The starting design was an 83-residue helical minibinder, modelled lying across several loops and a short helix of its target, a Nudix hydrolase domain-containing protein from Pseudomonadota. Everything I say about binding comes from computed structures and outcomes, and none of it was measured.

The target sequence: MSFKRPESALVVIYDHHRRVLLLQRLDDADFWQSVTGTMEGQETPYQTALREVKEETGIDILHEGYTLKDELKINHYPIRSAWRYRYAPEVTHNKEHVFSLEVPSEQLIRLTEHSAYLWLPAEQAVAKVWSDTNRQAILQLSQNW

The starting binder: QPSELAGLSDEELRERFRRQVRTAPLDELQEAVLSFARRAGFSQRVADIIGEVLGEIVKEPDLSDEEREKYFEVADVFHKRYQ

In silico complex, binder last:
């Protein structure tokens, strides 16, 4: 009996020119997203964000000396009924912790689970992302740009 | 490319998916799930059908612990892609 943790991290990555990194899903060419993933084991949200950024983009935040910023926002969304069996019976919603990461514009991206990436101005990234919570995170981050 | 699967009812899709995953070797289960999704067309409807059928299979009493763990792993990988 191994239930999923109902908590995840979302990391909006952007560069010094205020362009947002989006990654194209390997299995769906129309699905573009920021880095995201479920918390594993006893990870904190911060630890999950570090791991997922490295896994999905190759960026080793601590080694590069970058600052992973906790935006202190949590997205709550219902878990669809088709997938509820993966969670404990009392769990109804996922908590998604929002982070941001600024990197140099020349930052190299090494893909593993995605087929392509793009650096887009915030307005274009907002239009292109698949999910509403990802879109809202980009909007909220870019309001002070 | 979507095939004849795209025109099927929910019940017909469930039956086809169940048959495909039940005949797949365990080490090919992930590709069987992804292949079905590509043929049926990626959508919330198809994703829910996949989740429901995998959920039915993991509840079967004669499934070994190893088999159940593999089904959970595949379900989680697929669900992450549709999160």
């Amino acid at each position: 009996m191994s239930f999923k943790r109902p908590e995840s991290a979302l990391v909006v990555i952007y560069d010094h020119h205020r362009r947002v990194l989006l990654l194209q899903r390997l299995d769906d060419a129309d699905f573009w997203q920021s880095v995201t993933g479920t918390m594993e084991g006893q990870e904190t949200p911060y630890q999950t964000a570090l791991r997922e950024v490295k896994e999905e983009t190759g960026i080793d935040i601590l080694h590069e000396g970058y600052t992973l910023k906790d935006e202190l926002k949590i997205n709550h969304y219902p878990i669809r009924s088709a997938w509820r069996y993966r969670y404990a019976p009392e769990v109804t919603h996922n908590k998604e912790h929002v982070f941001s990461l600024e990197v140099p514009s020349e930052q190299l991206i090494r893909l593993t689970e995605h087929s392509a990436y793009l650096w887009l101005p915030a307005e274009q990234a907002v239009a292109k992302v698949w999910s509403d919570t990802n879109r809202q995170a980009i909007l909220q981050l870019s309001q002070n740009w | 490319q979507p095939s004849e699967l795209a025109g099927l009812s929910d019940e017909e899709l469930r039956e086809r998916f169940r048959r495909q995953v039940r005949t797949a070797p365990l080490d090919e289960l992930q590709e069987a799930v992804l292949s079905f999704a590509r043929r049926a067309g990626f959508s919330q409807r198809v994703a829910d059908i996949i989740g429901e059928v995998l959920g039915e299979i993991v509840k079967e009493p004669d499934l070994s612990d190893e088999e159940r763990e593999k089904y959970f792993e595949v379900a989680d990988v697929f669900h992450k892609r549709y999160q």

The binder's third helix ran past target R80, A82 and Y85, with a salt bridge from binder D48 to that arginine. Its fourth helix reached target K4, R25, W83 and R86, and loop residue F42 rested on target D27. Every substitution I name is in the binder, and each variant was compared with the baseline, the best design up to that point.

The first variant carried F42M, F72L and K80Y. F42 had sat on target D27, F72 on target Y85 and R86, and K80 had formed salt bridges with target E52 and E113. Once these were introduced, the predicted interaction strengthened, and this became the baseline. The binder shifted, with M42 touching target D27 and D28, and L72 target M1 and R86. Y80 packed on target R25, D28 and F31 and hydrogen-bonded to D28. A ring that both packs and donates a hydrogen bond plausibly suited this mixed patch, though the three substitutions share the credit.

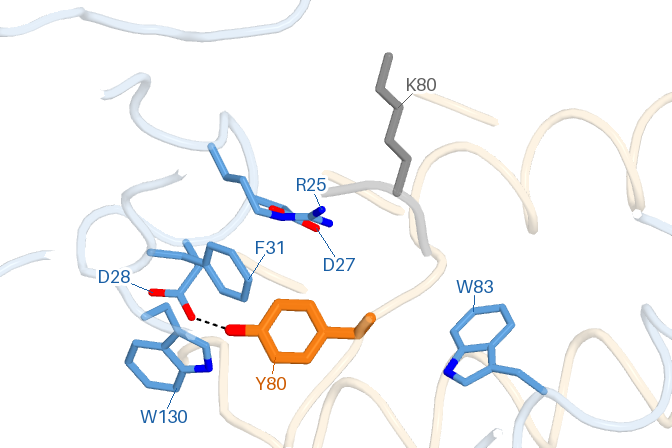
K80Y near target R25, D28 and F31, with the old binder laid onto the new pose; in the close-ups, old side chains are gray, new ones orange and target residues blue. Here and below, any dashes link polar atoms that lie close in one sampled model; only those that persist from model to model count as bonds in the text.

Next came L34M, L54K and R81E. In the second helix, L34 had packed on target L26 and D27. L54 had grazed target Y85, while R81 had packed on target Y77 and hydrogen-bonded to S131 and T133. The trio is worth a look, because it impaired predicted binding. In a shifted pose, M34 kept only target D27, E81 made only glancing contacts, and K54 sat near target R86. Lost hydrogen bonds and neighboring positive charges may both have hurt.

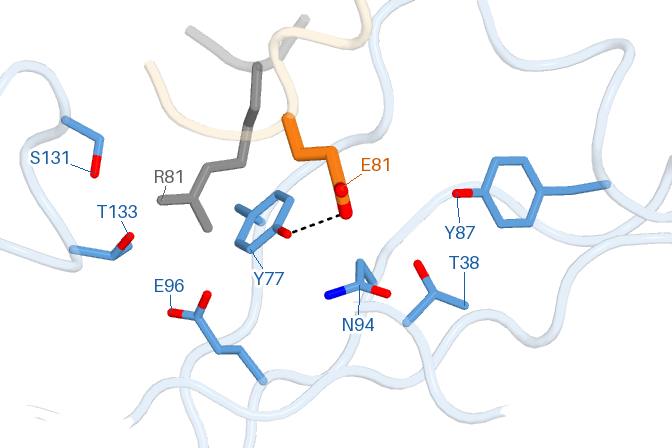
R81E, with target Y77, S131 and T133 among the residues drawn.

Another variant combined L54Y, F78A and Y82E. L54 had brushed target Y85, and in the fourth helix F78 had rested on target D27 and Y82 on target W130. The predicted effect on binding was unfavorable. Y54 still only brushed the surface and A78 hardly reached it. E82 gained several contacts, including a salt bridge to target K4, but these apparently did not repay the loss of two aromatic rings.

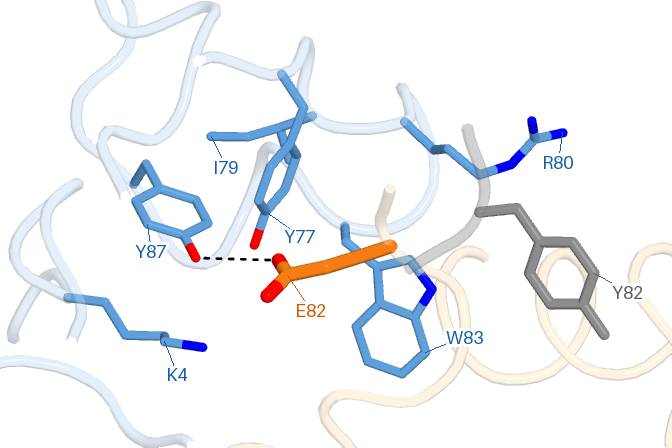
Y82E near target K4, R80, W83 and Y87, with the old binder laid onto the new pose.

Then came M42K, A75F and Q83L. M42 had packed on target D27 and D28, A75 had skimmed target W83 and Y85, and the terminal Q83 had lain against target S131 and D132. If I had to sum up the prediction in a word, it'd be worse, and by a wide margin. No reliable pose emerged, so I can only suggest that phenylalanine was too bulky for the alanine's place.

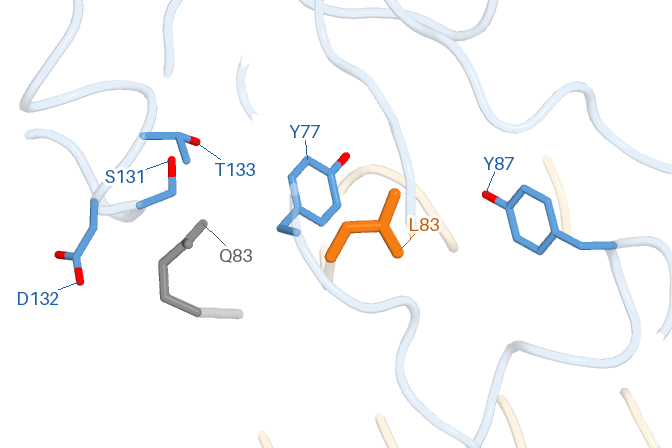
Q83L near target S131, D132 and T133, with the variant laid onto the earlier design's pose.

Q44R was tried alone, at a third-helix position where glutamine had packed on target R80. Incorporating it was predicted to boost affinity, and it became the baseline. R44 still packed on target R80, despite their like charges, and also reached target W130. Arginine's long, flat-ended side chain lies well against aromatic rings, which may have outweighed the repulsion. Elsewhere, binder R38 gained a hydrogen bond to the backbone of target L26, and binder D76 a salt bridge to target K4.

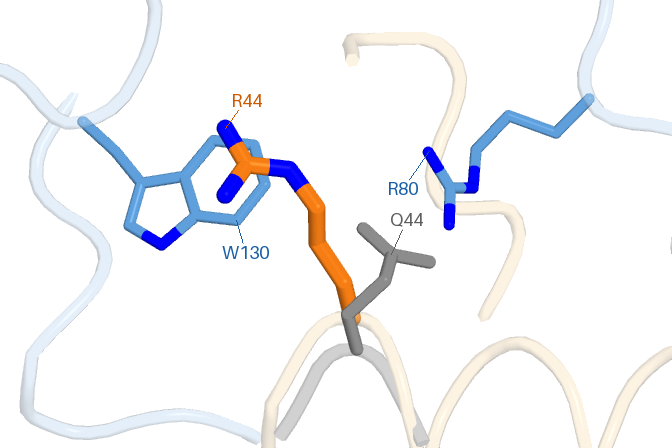
Q44R with target R80 and W130.

The next variant carried D76Q, V77I and Q83M. D76 had formed salt bridges with target K4 and R86, whereas V77 had only grazed target R25, and Q83 target R80 and W130. Once these were in, the predicted interaction weakened sharply, and the binder could not be placed with confidence. Removing the negative charge between two basic residues is my leading suspect, though it was not tested alone.

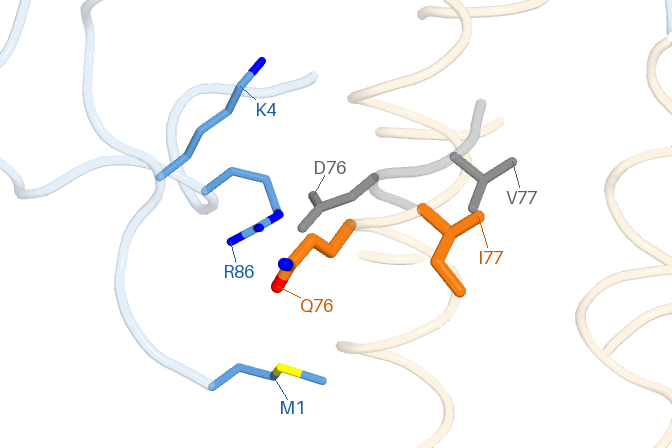
D76Q and V77I with target M1, K4 and R86.

M42S, V77Q and Y82F followed. M42 had rested on target D27 and D28, and V77 had brushed target R25. In this baseline, Y82 had hydrogen-bonded to target T36 and E96 and packed on Y77, E96, W130 and S131. This set merits a look because it impaired modelled binding. S42 hydrogen-bonded to target D28, Q77 found no lasting partner, and F82 moved onto target R80 and W83. Without a hydroxyl, the ring could not keep its old hydrogen bonds, which may have contributed.

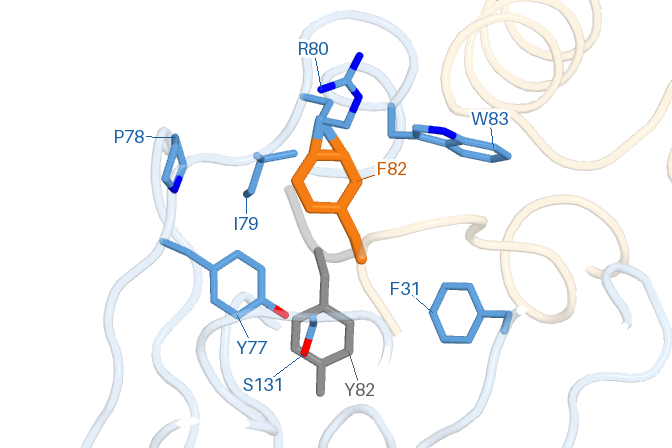
Y82F, with target Y77, R80 and W83 among the residues drawn.

Then came S3G, V77S and Y80K. S3 had been clear of the target and V77 had skimmed target R25, while Y80 had packed on target R25, D28, F31 and W130 and hydrogen-bonded to D28. The computed effect on binding was unfavorable. Neither G3 nor S77 held a contact, and K80 paired with target E55 as the binder shifted. That salt bridge seemed a poor exchange for the tyrosine's broad footprint.

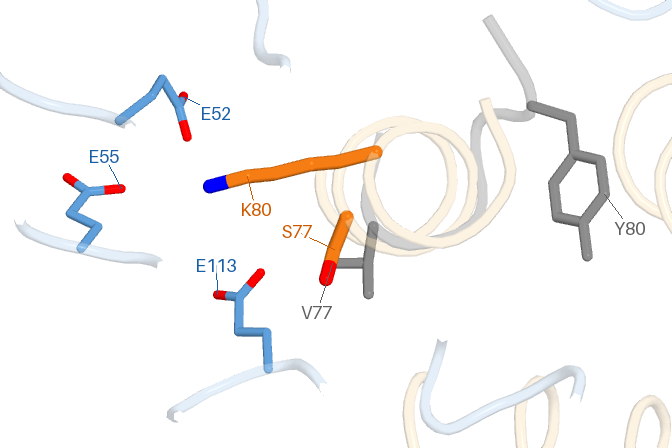
Y80K and V77S with target E52, E55 and E113, the old binder laid onto the new pose.

Y80K also appeared with A6R and M42F. A6 had made no lasting contact, M42 had touched target D27 and D28, and Y80 had occupied the patch around target F31. In a word, the prediction was worse. R6 stayed clear, F42 kept only target D27, and in a shifted pose K80 bridged to target E52 and E55, close to the like charge of target R51. Both variants that restored this lysine lost ground, which suggests the tyrosine mattered.

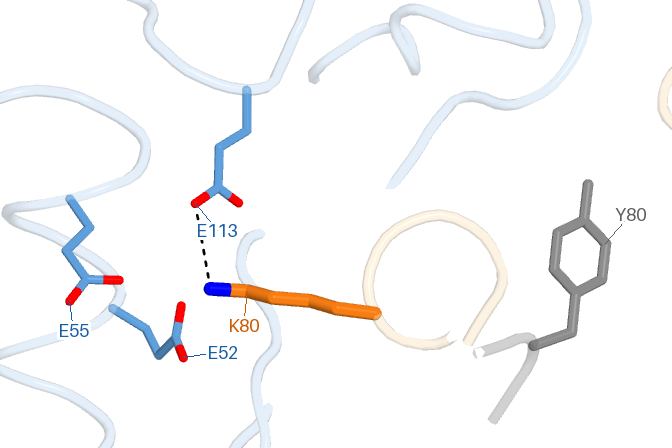
Y80K with target E52, E55 and E113, the old binder laid onto the new pose.

Next were E52R, Y82F and Q83K. Binder E52 had packed on target A82, Y82 had hydrogen-bonded to target T36 and E96, and Q83 had grazed target R80 and W130. Incorporating these was expected to reduce affinity. R52 added a hydrogen bond to target S81, and K83 a salt bridge to target E96. But F82 again lacked the tyrosine's hydrogen bonds, and binder D76 let go of target K4, losses that may have outweighed the gains.

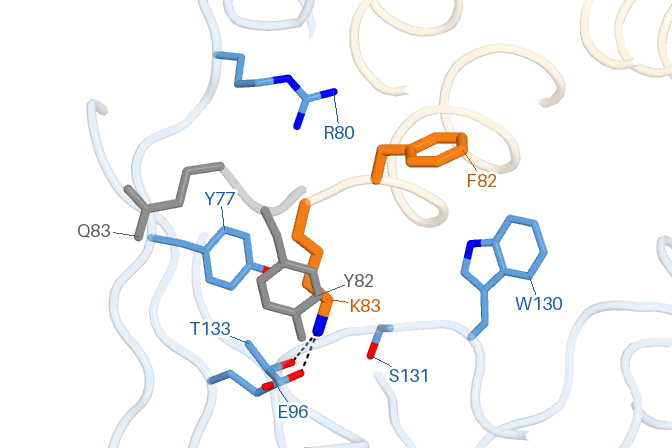
Y82F and Q83K near target Y77, R80, E96 and W130, with the old binder laid onto the new pose.

Another variant combined A37R, A47K and D48E. A37 had brushed target D27 and A47 target W83, while D48 had paired with target R80 and packed on A82. With these introduced, the predicted interaction weakened greatly, leaving no dependable pose. Glutamate kept the charge, so its extra length or the two new positive side chains might have been responsible.

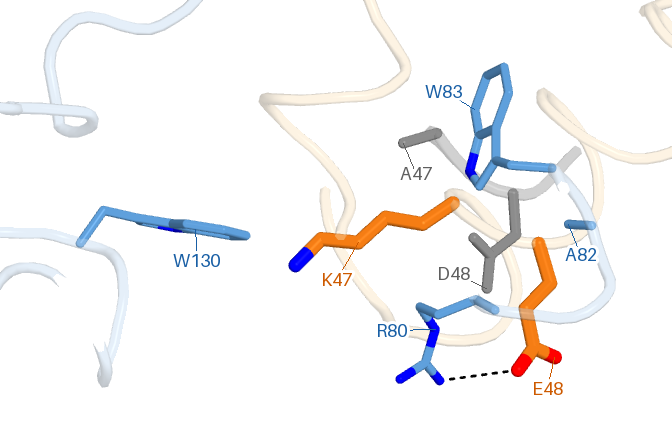
D48E and A47K with target R80, A82, W83 and W130.

A47F, R81I and Y82H came next. A47 had skimmed target W83. R81 had packed on target Y77 and hydrogen-bonded to T38, but lay near the positive charge of target K4, and Y82 had hydrogen-bonded to target T36 and E96. These deserve a look because they improved predicted binding, giving a new baseline. The binder shifted, and I81 packed among target F31, W83 and W130. H82 packed on target Y77 and W83, hydrogen-bonded to Y77, and paired backbone to backbone with target R80. F47 made only light contact. A hydrophobic side chain among three aromatic rings, beside a compact polar ring, is an appealing explanation, though no substitution was isolated.

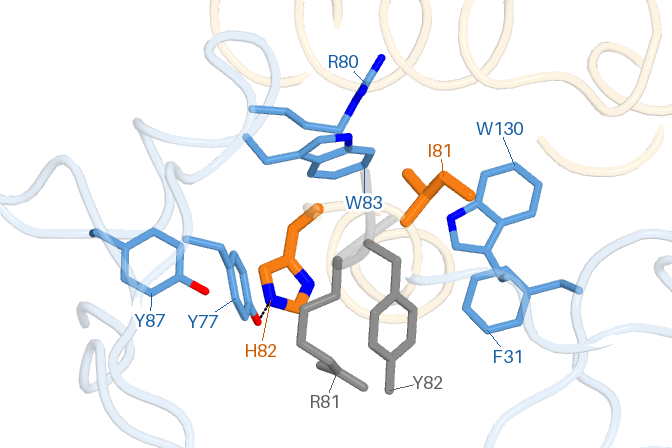
Y82H and R81I near target F31, Y77, W83 and W130, with the old binder laid onto the new pose.

Then came L26A, F78Y and H82Y. Binder L26 had been away from the interface, F78 had packed on target L26 and W83, and H82 had engaged target Y77, R80 and W83. The predicted effect was strongly unfavorable. In a shifted pose, A26 remained clear, Y78 kept only target W83, and Y82 just brushed target R25, D28 and F31. Tyrosine had served at position 82 in earlier baselines, so the cause may have lain in its new surroundings or in F78Y.

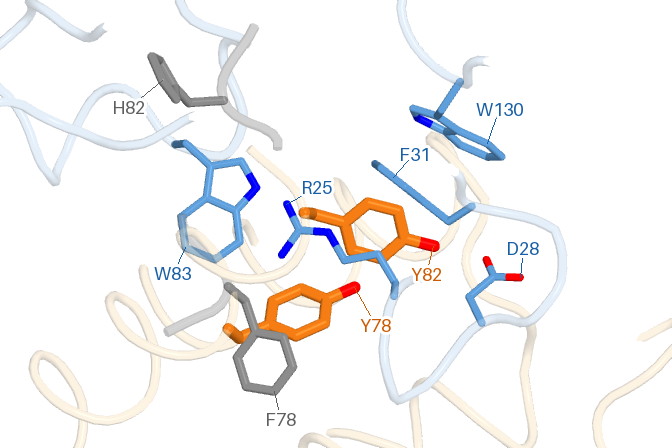
H82Y and F78Y near target R25, D28, F31 and W83, with the old binder laid onto the new pose.

M42H, G51P and R68F followed. M42 had packed on target D28, the backbone of G51 had hydrogen-bonded to target Y85, and R68 had held no steady contact. My one word for this prediction would be worse, and much worse at that. H42 stayed on target D28, F68 reached target M1, and P51 packed on target A82 and W83 in place of the hydrogen bond. Proline may have distorted the third helix, since the binder shifted and its R44 lost contacts with target R80 and W130.

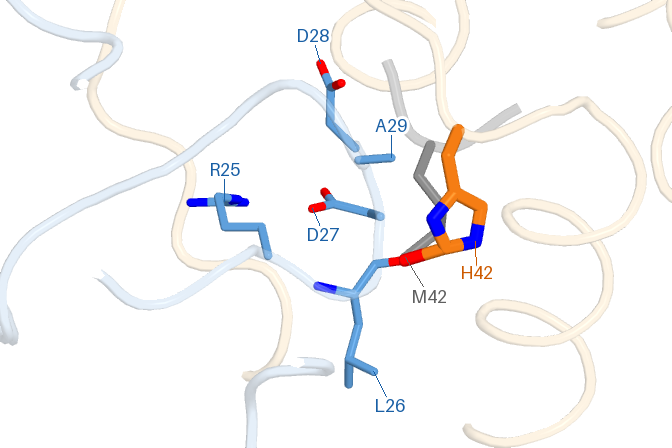
M42H, with target D27 and D28 among the residues drawn.

The next variant carried L34M, A75K and Q83V. L34 had grazed target L26, and A75 target W83 and Y85. Q83 had by now packed on target Y77 and S131 and hydrogen-bonded to S131 and T133. Incorporating these was predicted to reduce affinity steeply, and no trustworthy pose remained. Valine's side chain cannot form hydrogen bonds, and a larger residue at position 75 may again have crowded the interface.

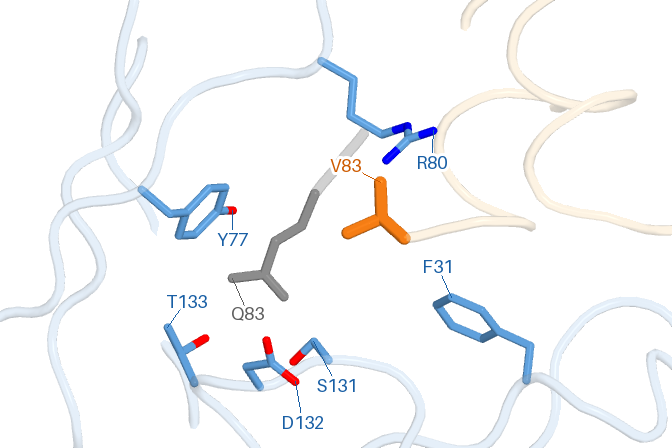
Q83V near target Y77, S131 and T133, with the variant laid onto the earlier design's pose.

F78Y was then tried alone, where phenylalanine had packed on target L26 and W83. Once that one hydroxyl was added, the modelled interaction weakened markedly. Y78 kept target W83 but lost L26, and hydrogen bonds from binder R44 to target W130 and binder H79 to target Y87 disappeared. The site probably suited a compact, wholly nonpolar ring, and this substitution could account for much of the loss in the earlier variant containing it.

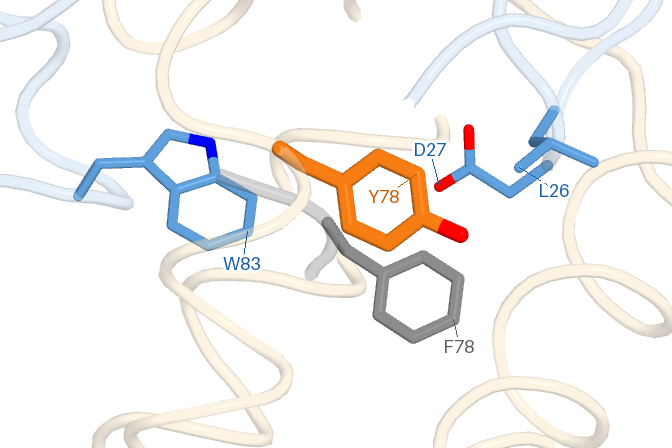
F78Y with target L26, D27 and W83.

G41K changed a loop glycine that had made no steady contact with the target. It is worth a look because it severely impaired predicted binding. K41 found no partner either, yet the binder shifted, its R44 leaving target W130 and its F78 leaving target L26. No contact at position 41 explains this. Perhaps the turn before the third helix needed a backbone shape that glycine adopts most easily.

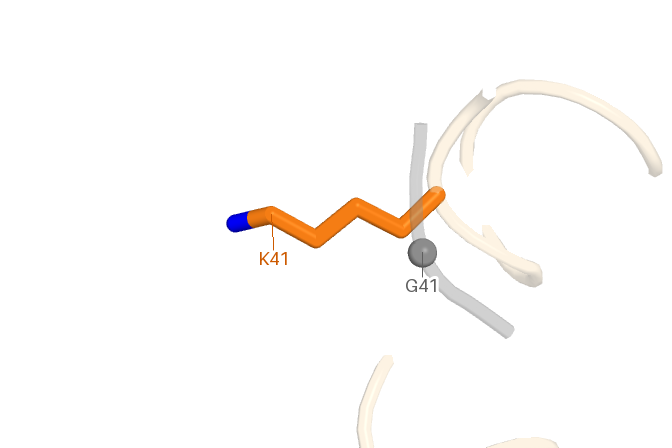
G41K, with no target residue close enough to be drawn.

G51L replaced the third-helix glycine whose backbone had hydrogen-bonded to target Y85. Its computed effect on binding was heavily unfavorable, and the complex had no convincing pose. Taken with the proline variant, this suggests that the helix lay too close to the target here to leave room for a sizable side chain.

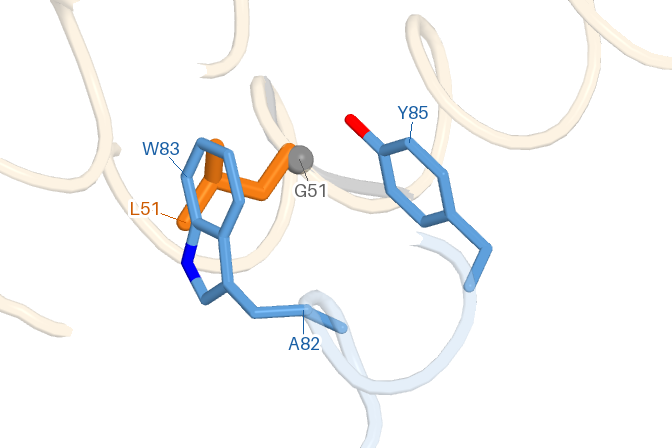
G51L with target A82, W83 and Y85, the variant laid onto the earlier design's pose.

The best design overall therefore carried F42M, Q44R, A47F, F72L, K80Y, R81I and Y82H. It was predicted to bind far better than the starting design, with a confidently modelled interface.

Its sequence: QPSELAGLSDEELRERFRRQVRTAPLDELQEAVLSFARRAGMSRRVFDIIGEVLGEIVKEPDLSDEEREKYLEVADVFHYIHQ

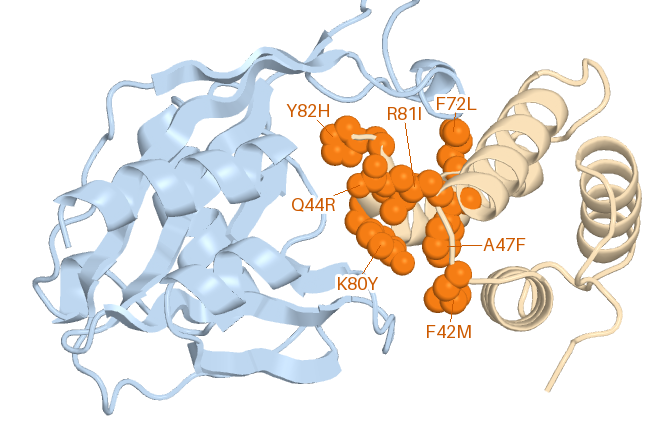
The whole final complex, with the target pale blue, the binder pale orange and the side chains that differ from the start as orange spheres.

So what did this target want? The predictions favored a binder whose C-terminal stretch covered its aromatic residues. That meant a nonpolar F78 against target L26 and W83, a Y80 that packed on target F31 and hydrogen-bonded to D28, and a hydrophobic I81 among target F31, W83 and W130. Polar side chains completed the stretch, with H79 bonding to target Y87, H82 to target Y77, and Q83 to target S131 and T133. Further out, the favored design had R44 against target W130, and the acidic D48 and D76 paired with target R80 and R86.

The clearest things to avoid, each tested alone, were tyrosine at binder position 78 and the replacement of glycine by lysine at 41 or leucine at 51. On the weaker evidence of combined substitutions, the predictions also favored keeping position 75 small, 76 acidic, 80 aromatic and 82 able to hydrogen-bond through its ring, and keeping hydrophobic side chains off position 83.